# Side-chain replacements in a minibinder modelled against TsaB

A phenylalanine is the landmark of the largely helical site examined here on *Rhodoligotrophos* TsaB, the dimerization subunit of the tRNA (adenosine(37)-N6)-threonylcarbamoyltransferase complex. All structures and outcomes below are computed, and none comes from an experiment.

Target sequence: MRILALDTAMNACSVAVVDAADEALTVLAVRSEPMERGHAEALIPMVGEAMSAAGLTFAELDRVAVTIGPGSFTGTRIGVSAAHGYALARGIPAAGVTTLQAVALTTRGLYPDDRDIIVLFDAQRGEVYGQAFRGPFCVPIAEPAAYTVAGAMQLLPRGSCILAGSGAHLLAQASRRGNLALADVSSLPDPVCVARLGLHARDQAMPLYLRPPDAKPQAPQILRAG

Starting 93-residue binder: MSRRRRERNEEALESALRRLALFIYVFYRNRGRGGEDAEREFRRVYRIVRELERRLDEDDDEDYEEYREALEDLKRMLRVLRRDEYGGDIEDE

This is the structural model for those sequences.
């Protein structure tokens, strides 16, 4: 199974092309460029370079995987739109992967032990987008949601765990627990992890919307004109 | 109401993104050479983007600043896709 994986949800534009056979995953190409802006200009050429380096045509793809958020409003939608375009060229699925689970699996690769991983993105205004994951494949314990920092403490297990993402330090400070490890990893998912998660995803990619009690979780803050 | 206008603008942006997906499909079906189908889809997406731009210009409230940024990024993606299509096709002749 040949997979094109995309991530434009955060401060990078990343692409991977992989060949998955049974339990083995072979990386054919990876491209990743840090950027705060310019995802739209970078993505299409970067995919073309990755496909060429992989020695594949788009007709040889079996699936496209893409991060669906949380992340930047524009970046997420650019990635999802491109994924659908590439998938339509072949009549194959465009599978959605949460940015939270992609970061969790990326973190597991750096910390390959049995601790739960809690991924937290800073959603501003004292809130985080959060999700807890367990096991070597980062199975979600519950649905992703927006929390206050204090409310996110409910994600913590009784034992030690790993905190990852741009909001991890907020929860660590609030909890005051000594058995929490802050992962030395950016909030950026490895596109190979996006591809691995995309193997099992069945739904078409759609931007993820997390609705906090008082604010939009993933979308830019939209104030009334009037 | 401002909520109704916001919902219409969001729908228009999502429509432009769906049309962009169709443009990418037609473009890669034609192996990056473009053609009448790719040009037709580009014009459709461009019209939707221009209509959204006009709606956002009529409402200069900062509530829509991230939509304006999204529109500018989409316009840049369309320019890249068009340049790749015609840069290679023109030189092939």
């Amino acid at each position: 199974m040949r997979i094109l994986a995309l991530d434009t949800a955060m401060n990078a534009c990343s692409v991977a092309v992989v060949d998955a056979a049974d339990e083995a995953l072979t990386v054919l190409a990876v491209r990743s460029e840090p950027m705060e802006r310019g995802h739209a200009e970078a993505l299409i050429p970067m995919v073309g370079e990755a496909m060429s380096a992989a020695g594949l045509t788009f007709a040889e793809l079996d699936r496209v995987a893409v991060t669906i958020g949380p992340g930047s409003f524009t970046g997420t939608r650019i990635g999802v739109s491109a994924a659908h375009g590439y998938a339509l060229a072949r009549g194959i699925p465009a599978a959605g992967v949460t940015t939270l689970q992609a970061v969790a699996l990326t973190t597991r690769g750096l910390y390959p032990d049995d601790r739960d991983i809690i991924v937290l993105f800073d959603a501003q205004r004292g809130e985080v987008y959060g999700q807890a994951f367990r096991g070597p494949f980062c199975v979600p314990i519950a649905e992703p949601a927006a929390y206050t920092v204090a409310g996110a403490m409910q994600l913590l297990p009784r034992g030690s765990c790993i905190l990852a993402g741009s909001g991890a330090h907020l929860l660590a400070q609030a909890s005051r627990r000594g058995n929490l490890a802050l992962a030395d990893v950016s909030s950026l998912p490895d596109p190979v992890c996006v591809a691995r998660l995309g193997l099992h995803a069945r739904d078409q990619a759609m931007p993820l919307y997390l609705r906090p009690p008082d604010a939009k979780p993933q979308a830019p803050q939209i104030l009334r004109a009037g | 109401m401002s909520r109704r206008r916001r919902e219409r603008n969001e729908e228009a942006l999502e429509s432009a993104l769906r049309r962009l997906a169709l443009f990418i499909y037609v473009f890669y079906r034609n192996r990056g050479r473009g053609g009448e189908d790719a040009e037709r889809e580009f014009r459709r997406v461009y019209r939707i983007v221009r209509e959204l731009e006009r709606r956002l210009d009529e409402d200069d409230d900062e509530d829509y600043e991230e939509y304006r940024e999204a529109l500018e990024d989409l316009k840049r993606m369309l320019r890249v896709l068009r340049r790749d299509e015609y840069g290679g096709d023109i030189e092939d002749e």

That landmark, target Phe73, initially meets binder Leu13, Tyr67 and Ala70. The binder's first helix runs along the target from Arg77 to Ala89, while its third faces Ala40, Glu41, Ile44, Pro45, Thr74 and Ile78. Each candidate is made from, and compared with, the working design, meaning the best so far. Replacements always refer to the binder.

## 1. Y25W, D61L and Y67I

With Y25W, D61L and Y67I, computed binding is essentially unchanged, and the starting sequence remains the working design. In the first helix, Trp25 keeps the tyrosine's contacts with target Leu88 and Ala89 and hydrogen-bonds to the Leu88 backbone. In the third, Ile67 only grazes target Phe73, whereas Tyr67 lay against both Phe73 and Ile222. Loop position 61 makes no lasting contact either way. The binder also shifts, breaking the salt bridge from its Arg76 to target Glu41, so gains and losses may cancel.

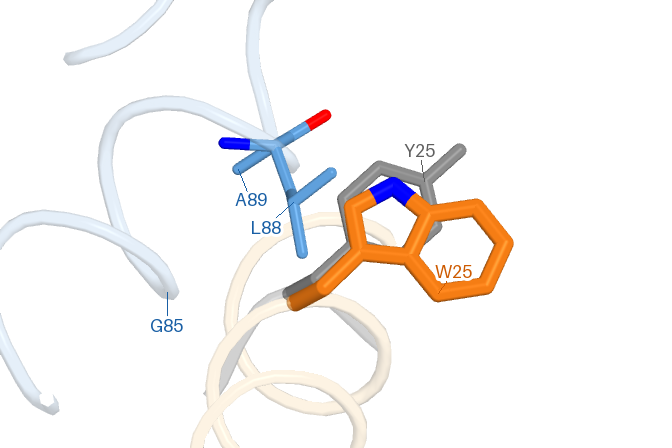
Y25W beside target Gly85, Leu88 and Ala89, with the old side chain gray, the new one orange and target residues blue. Dashes in these pictures mark polar contacts in a single prediction; the text counts only contacts that most of the models share.

## 2. E10Y and E66R

The candidate carrying E10Y and E66R is a poorer predicted binder and is set aside. Beforehand, first-helix Glu10 has no persistent target contact, and third-helix Glu66 just brushes target Phe73 and Thr74. The variant cannot be placed reliably, so contacts do not explain the loss. Exchanging two acids for an aromatic and a basic residue could be unfavorable near target Arg77.

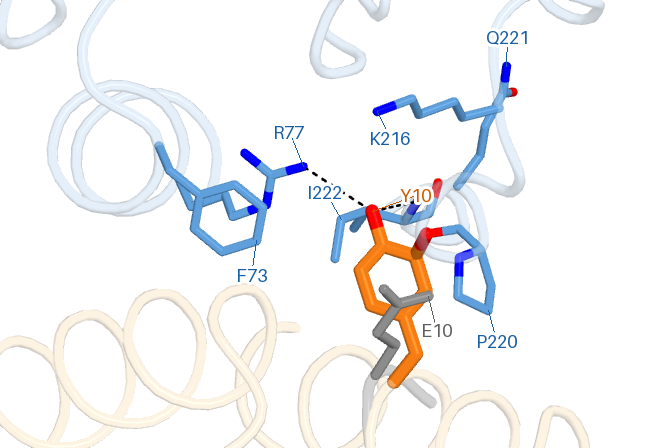
E10Y with target residues including Phe73, Arg77 and Ile222.

## 3. L17R, I24V and D61I

Together, L17R, I24V and D61I are predicted to destabilize the complex and are not kept. In the working design's first helix, Leu17 rests on target Arg77 and Ser81, and Ile24 covers target Ala82, Gly85 and Tyr86; loop residue Asp61 has no steady partner. The variant's position is uncertain. Arginine would plausibly bring positive charge beside target Arg77, and valine would cover less nonpolar surface.

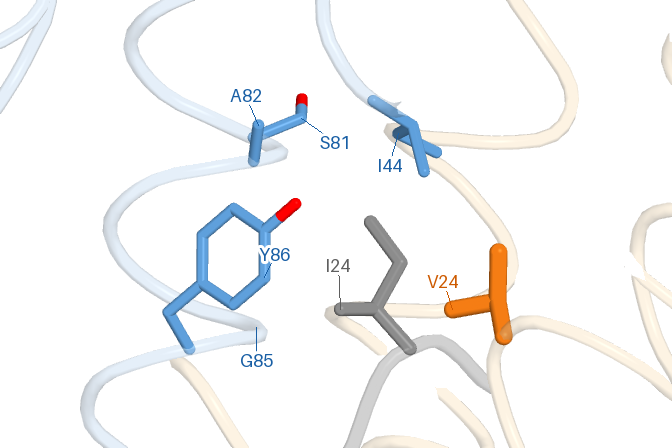
I24V near target Ile44, Ser81, Ala82, Gly85 and Tyr86.

## 4. R3V and I24P

Computed binding goes down with R3V and I24P, and both are dropped. Both lie in the first helix, but Arg3 makes no steady target contact. No dependable binding geometry emerges. Proline lacks the backbone amide hydrogen that a helix needs, so it may distort the segment facing target Ala82, Gly85 and Tyr86 while also removing the isoleucine's packing.

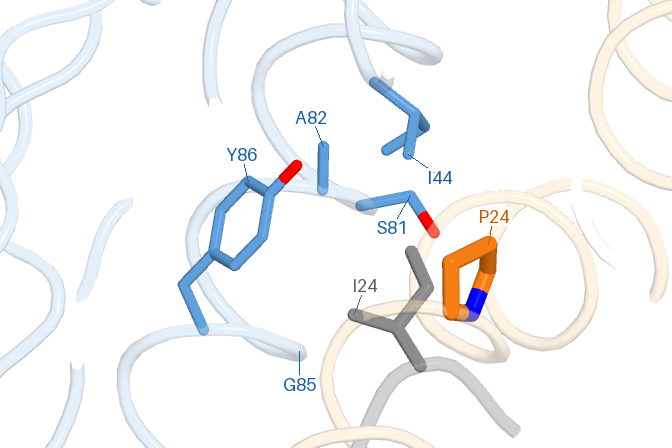
I24P, overlaid on the earlier design's pose, with target Ser81, Ala82, Gly85 and Tyr86.

## 5. R5Q, L17P and D73K

The combination of R5Q, L17P and D73K is predicted to be harmful and is discarded. First-helix Arg5 has no regular partner, and third-helix Asp73 originally lies against target Thr74. The model again settles on no trustworthy arrangement. Proline at 17 is a reasonable suspect, since it could disrupt the helix where Leu17 forms a backbone hydrogen bond with target Ser81, but the long, charged Lys73 may contribute.

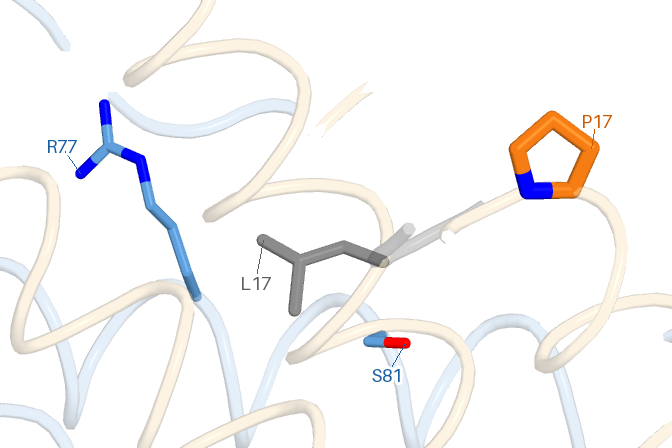
L17P, superimposed on the earlier design's pose, beside target Arg77 and Ser81.

## 6. L13M, D61F and D63V

Introducing L13M, D61F and D63V gives a poorer predicted binder, leaving the working design unchanged. Methionine replaces the first-helix leucine that contacts target Phe73. The other replacements turn loop aspartates hydrophobic, although Asp63 only skims target Ile222 and Asp61 has no stable contact. With the variant's placement unresolved, the cause remains open; a more flexible partner for Phe73 and an altered loop are both possibilities.

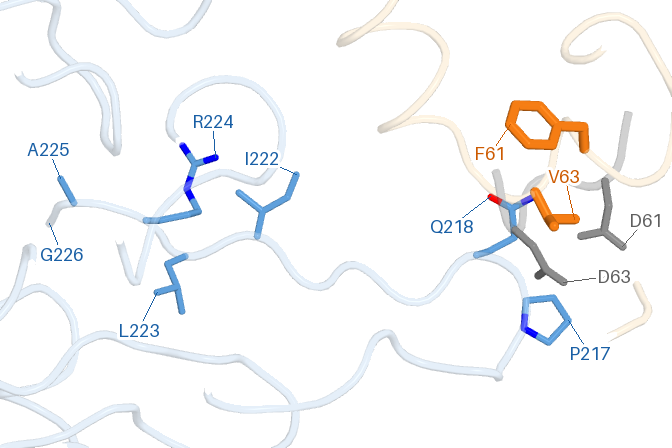
D63V and D61F with target residues including Pro217, Gln218, Ile222 and Leu223.

## 7. Y25H and V80T

Computed binding goes up with Y25H and V80T, and this candidate becomes the working design. His25 preserves the packing against target Leu88 and Ala89 and adds a hydrogen bond to the Ala89 backbone. In the third helix, Thr80 retains the valine's contact with target Pro45 but not with Glu41. The binder also repositions. A smaller ring at 25 may allow better seating, and threonine offers valine's shape with more polarity, but their contributions cannot be separated.

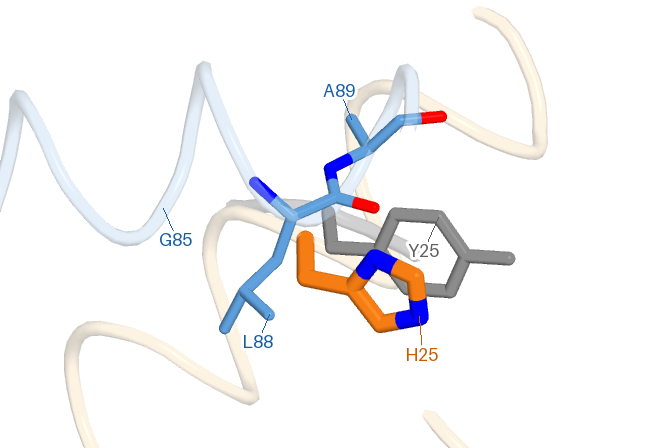
Y25H alongside target Gly85, Leu88 and Ala89.

## 8. R8Y, H25A and A70L

R8Y, H25A and A70L together yield a far better predicted binder, and all are carried forward. Third-helix Ala70 makes only glancing contact with target Phe73 and Thr74, whereas Leu70 packs against both and reaches Arg77 and Ile78. This suggests that leucine fills previously empty space. Ala25 gives up the histidine's hydrogen bond but sits against target Gly85 as well as Leu88 and Ala89. Because glycine has no side chain, a small partner may let the helices approach closely.

In the shifted complex, binder Leu20 meets target Ser81 and binder Arg29 hydrogen-bonds to the target Leu88 backbone, while binder Ile24 leaves target Tyr86. First-helix position 8 has no steady contact before or after. No single replacement can be credited with the gain.

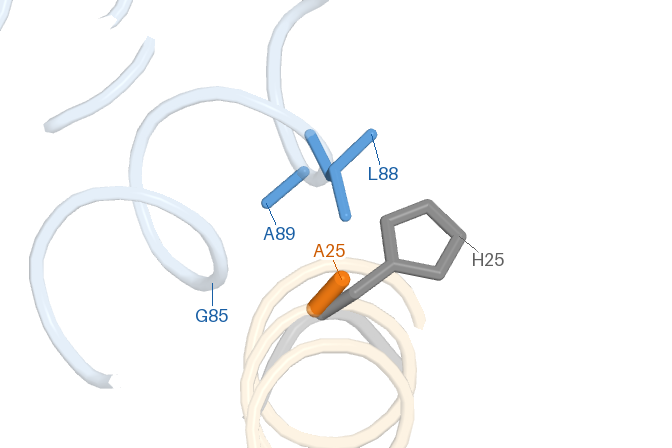
H25A next to target Gly85, Leu88 and Ala89.

## 9. E41V and Y67F

E41V with Y67F is predicted to destabilize the complex, so neither is retained. Binder position 41, in the second helix, has no sustained target contact, and Phe67 leans on target Phe73 just as Tyr67 does. The contacts offer no explanation. Losing the tyrosine hydroxyl could matter, as could valine's low helix propensity.

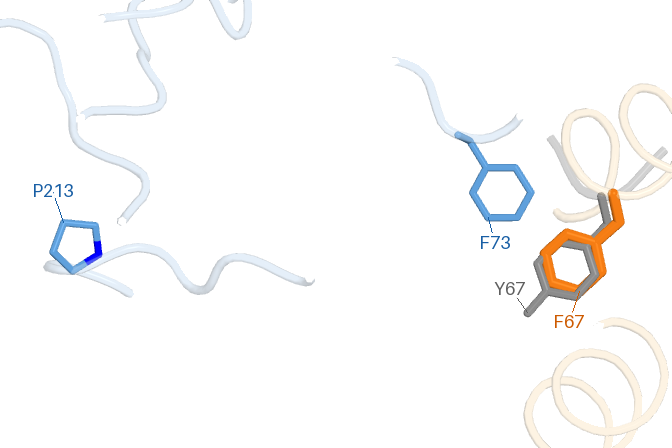
Y67F with target Phe73 and Pro213.

## 10. Y64L and T80R

Computed binding goes down sharply with Y64L and T80R, and the pair is rejected. Loop position 64 has no consistent target partner in either form. Arg80 still touches target Pro45, but contacts elsewhere rearrange. Binder Leu20 loses target Ser81, and binder Asp73 moves from target Ile78 to Thr74; binder Tyr28 and Leu74 gain target Ile44 and Ile78, respectively. Arginine may be too bulky for a spot that accommodates valine or threonine, though a loop effect is not excluded.

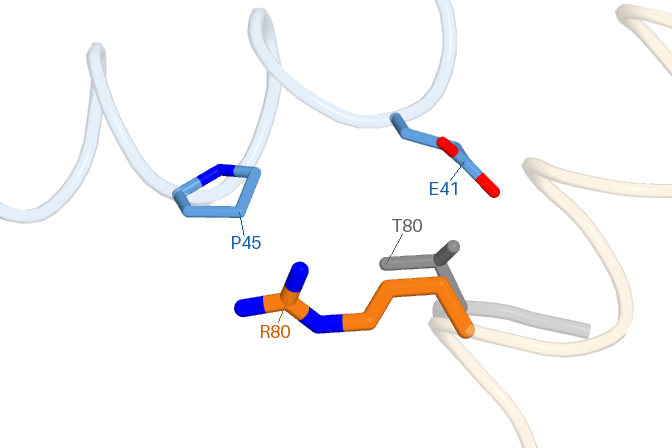
T80R near target Glu41 and Pro45.

## 11. E10M, R76D and M77L

The set E10M, R76D and M77L is predicted to be strongly harmful and is not adopted. In the third helix, Asp76 replaces the arginine's salt bridge to target Glu41 with a close approach of two negative charges. Next to it, Leu77 touches only target Ala40, whereas Met77 also reaches Ile44 and Ile78. Position 10 remains without a steady contact. Repulsion is a likely cause, and it might also loosen the neighboring packing.

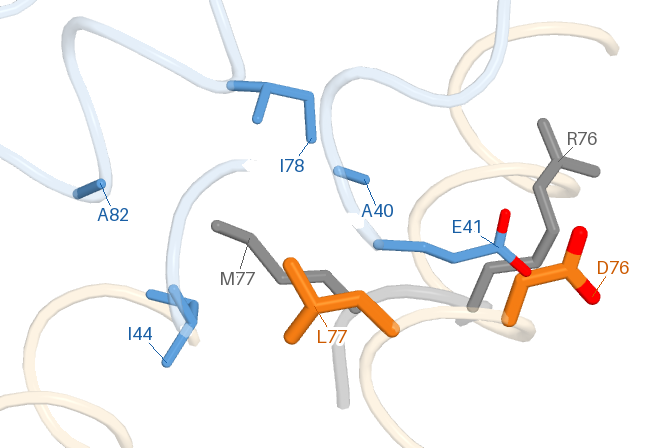
M77L and R76D with target Ala40, Glu41, Ile44, Ile78 and Ala82.

## 12. L13Y and R76K

With L13Y and R76K, the design is a poorer predicted binder, and both replacements are abandoned. Lys76 maintains the salt bridge to target Glu41, but Tyr13 loses the leucine's contact with target Phe73. Binder Leu20 and Leu70 also lose target Ser81 and Ile78, respectively, despite new hydrogen bonds from binder Leu17 to target Ser81 and binder Asp73 to target Thr74. Reduced packing seems the likelier explanation, although lysine is never tested alone.

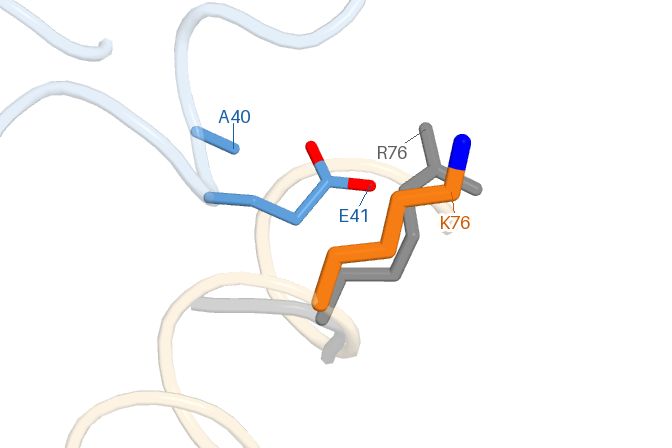
R76K beside target Ala40 and Glu41.

## 13. D73A and M77L

D73A and M77L are jointly predicted to stabilize the complex and enter the working design. Third-helix Asp73 lies against target Ala40 and Ile78, a nonpolar setting that probably suits a small, uncharged residue better. Ala73 keeps the Ile78 contact, and binder Leu70 gains a backbone hydrogen bond with target Thr74. Leu77 now reproduces the methionine's packing on target Ala40, Ile44 and Ile78. Its reduced contacts in candidate 11 therefore seem to depend on the accompanying replacements, most plausibly R76D.

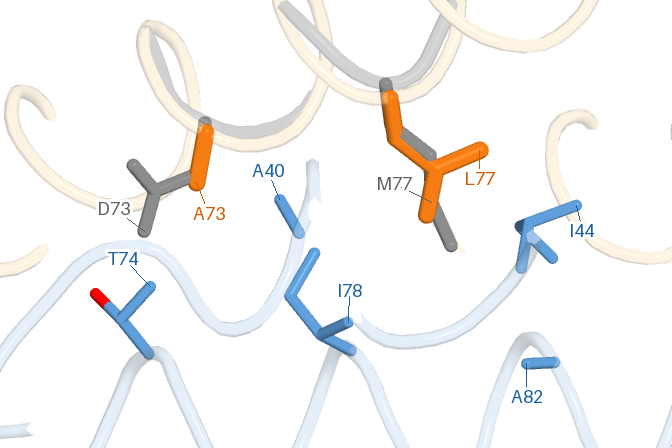
M77L and D73A among target Ala40, Ile44, Thr74, Ile78 and Ala82.

## 14. L17I and R76P

L17I and R76P send computed binding steeply down and are not carried forward. Ile17 keeps the leucine's contact with target Arg77 and adds a backbone hydrogen bond with target Ser81. Pro76 still touches target Glu41 but cannot form a salt bridge, and binder Ala73 and Leu77 both lose target Ile78. This pattern suggests that proline disturbs the third helix as well as removing its charge pair, though isoleucine may share responsibility.

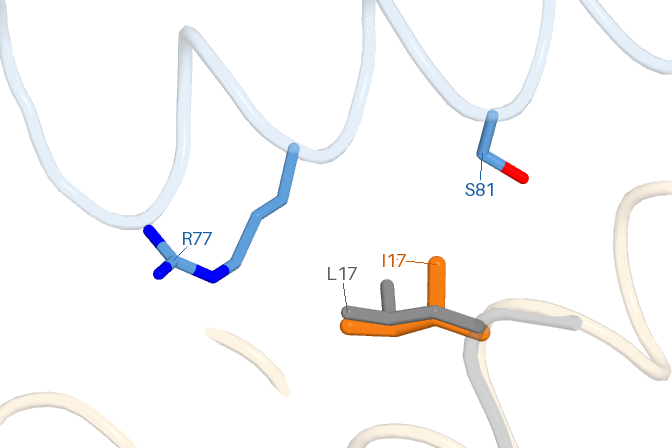
L17I with target Arg77 and Ser81.

## 15. R29L and L81M

R29L and L81M are predicted to be harmless but bring no clear gain, so the working design stands. First-helix Leu29 forfeits the arginine's hydrogen bond to the target Leu88 backbone and only lightly touches target Ala89 and Arg90. Third-helix Met81 contacts target Ile44 as leucine does. Binder Ile24 regains target Tyr86, while binder Ala73 loses target Ile78. The Arg29 hydrogen bond thus appears dispensable in this combination.

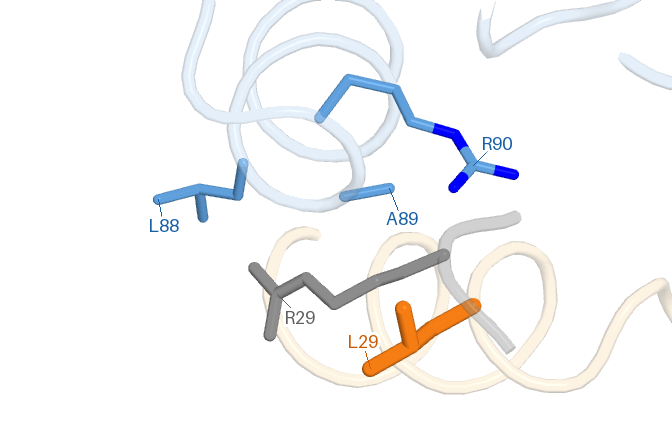
R29L near target Leu88, Ala89 and Arg90.

## The final design and what the site favors

Candidate 13 is the best overall, with a confidently modelled interface and far better predicted binding than the start. It carries R8Y, Y25A, A70L, D73A, M77L and V80T.

Final sequence: MSRRRREYNEEALESALRRLALFIAVFYRNRGRGGEDAEREFRRVYRIVRELERRLDEDDDEDYEEYRELLEALKRLLRTLRRDEYGGDIEDE

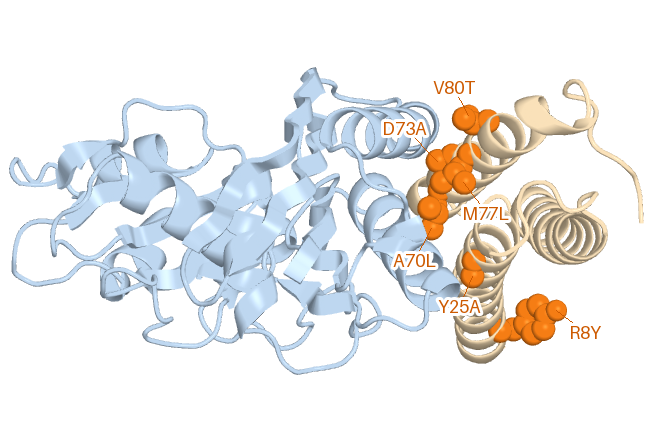
The final complex, with the target pale blue, the binder pale orange and side chains that differ from the start as orange spheres.

The predictions favor close, mostly nonpolar packing from two intact helices, although every preference is inferred from grouped replacements. On the binder's first helix, Leu13 meets target Phe73, Leu17 meets Arg77, and Leu20 meets Ser81. Binder Ile24 and the small Ala25 cover the surface around target Gly85, flanked by binder Ala21 on target His84 and binder Tyr28 on target Phe58 and Tyr86.

On the third helix, the models favor Tyr67 against target Phe73 and a substantial aliphatic residue at 70 to span target Phe73 and Ile78. They prefer a small, neutral residue at 73, a compact one at 80 against target Pro45, and leucine or methionine at 77 and 81 against target Ile44. Binder Arg76 supplies a positive charge for target Glu41, and binder Glu69 pairs with target Arg37.

The predictions argue against proline in either contact helix, an acid facing target Glu41, arginine at binder position 17 or 80, and tyrosine at 13. Hydrophobic replacements in the binder's loop at 61, 63 and 64 show no predicted benefit.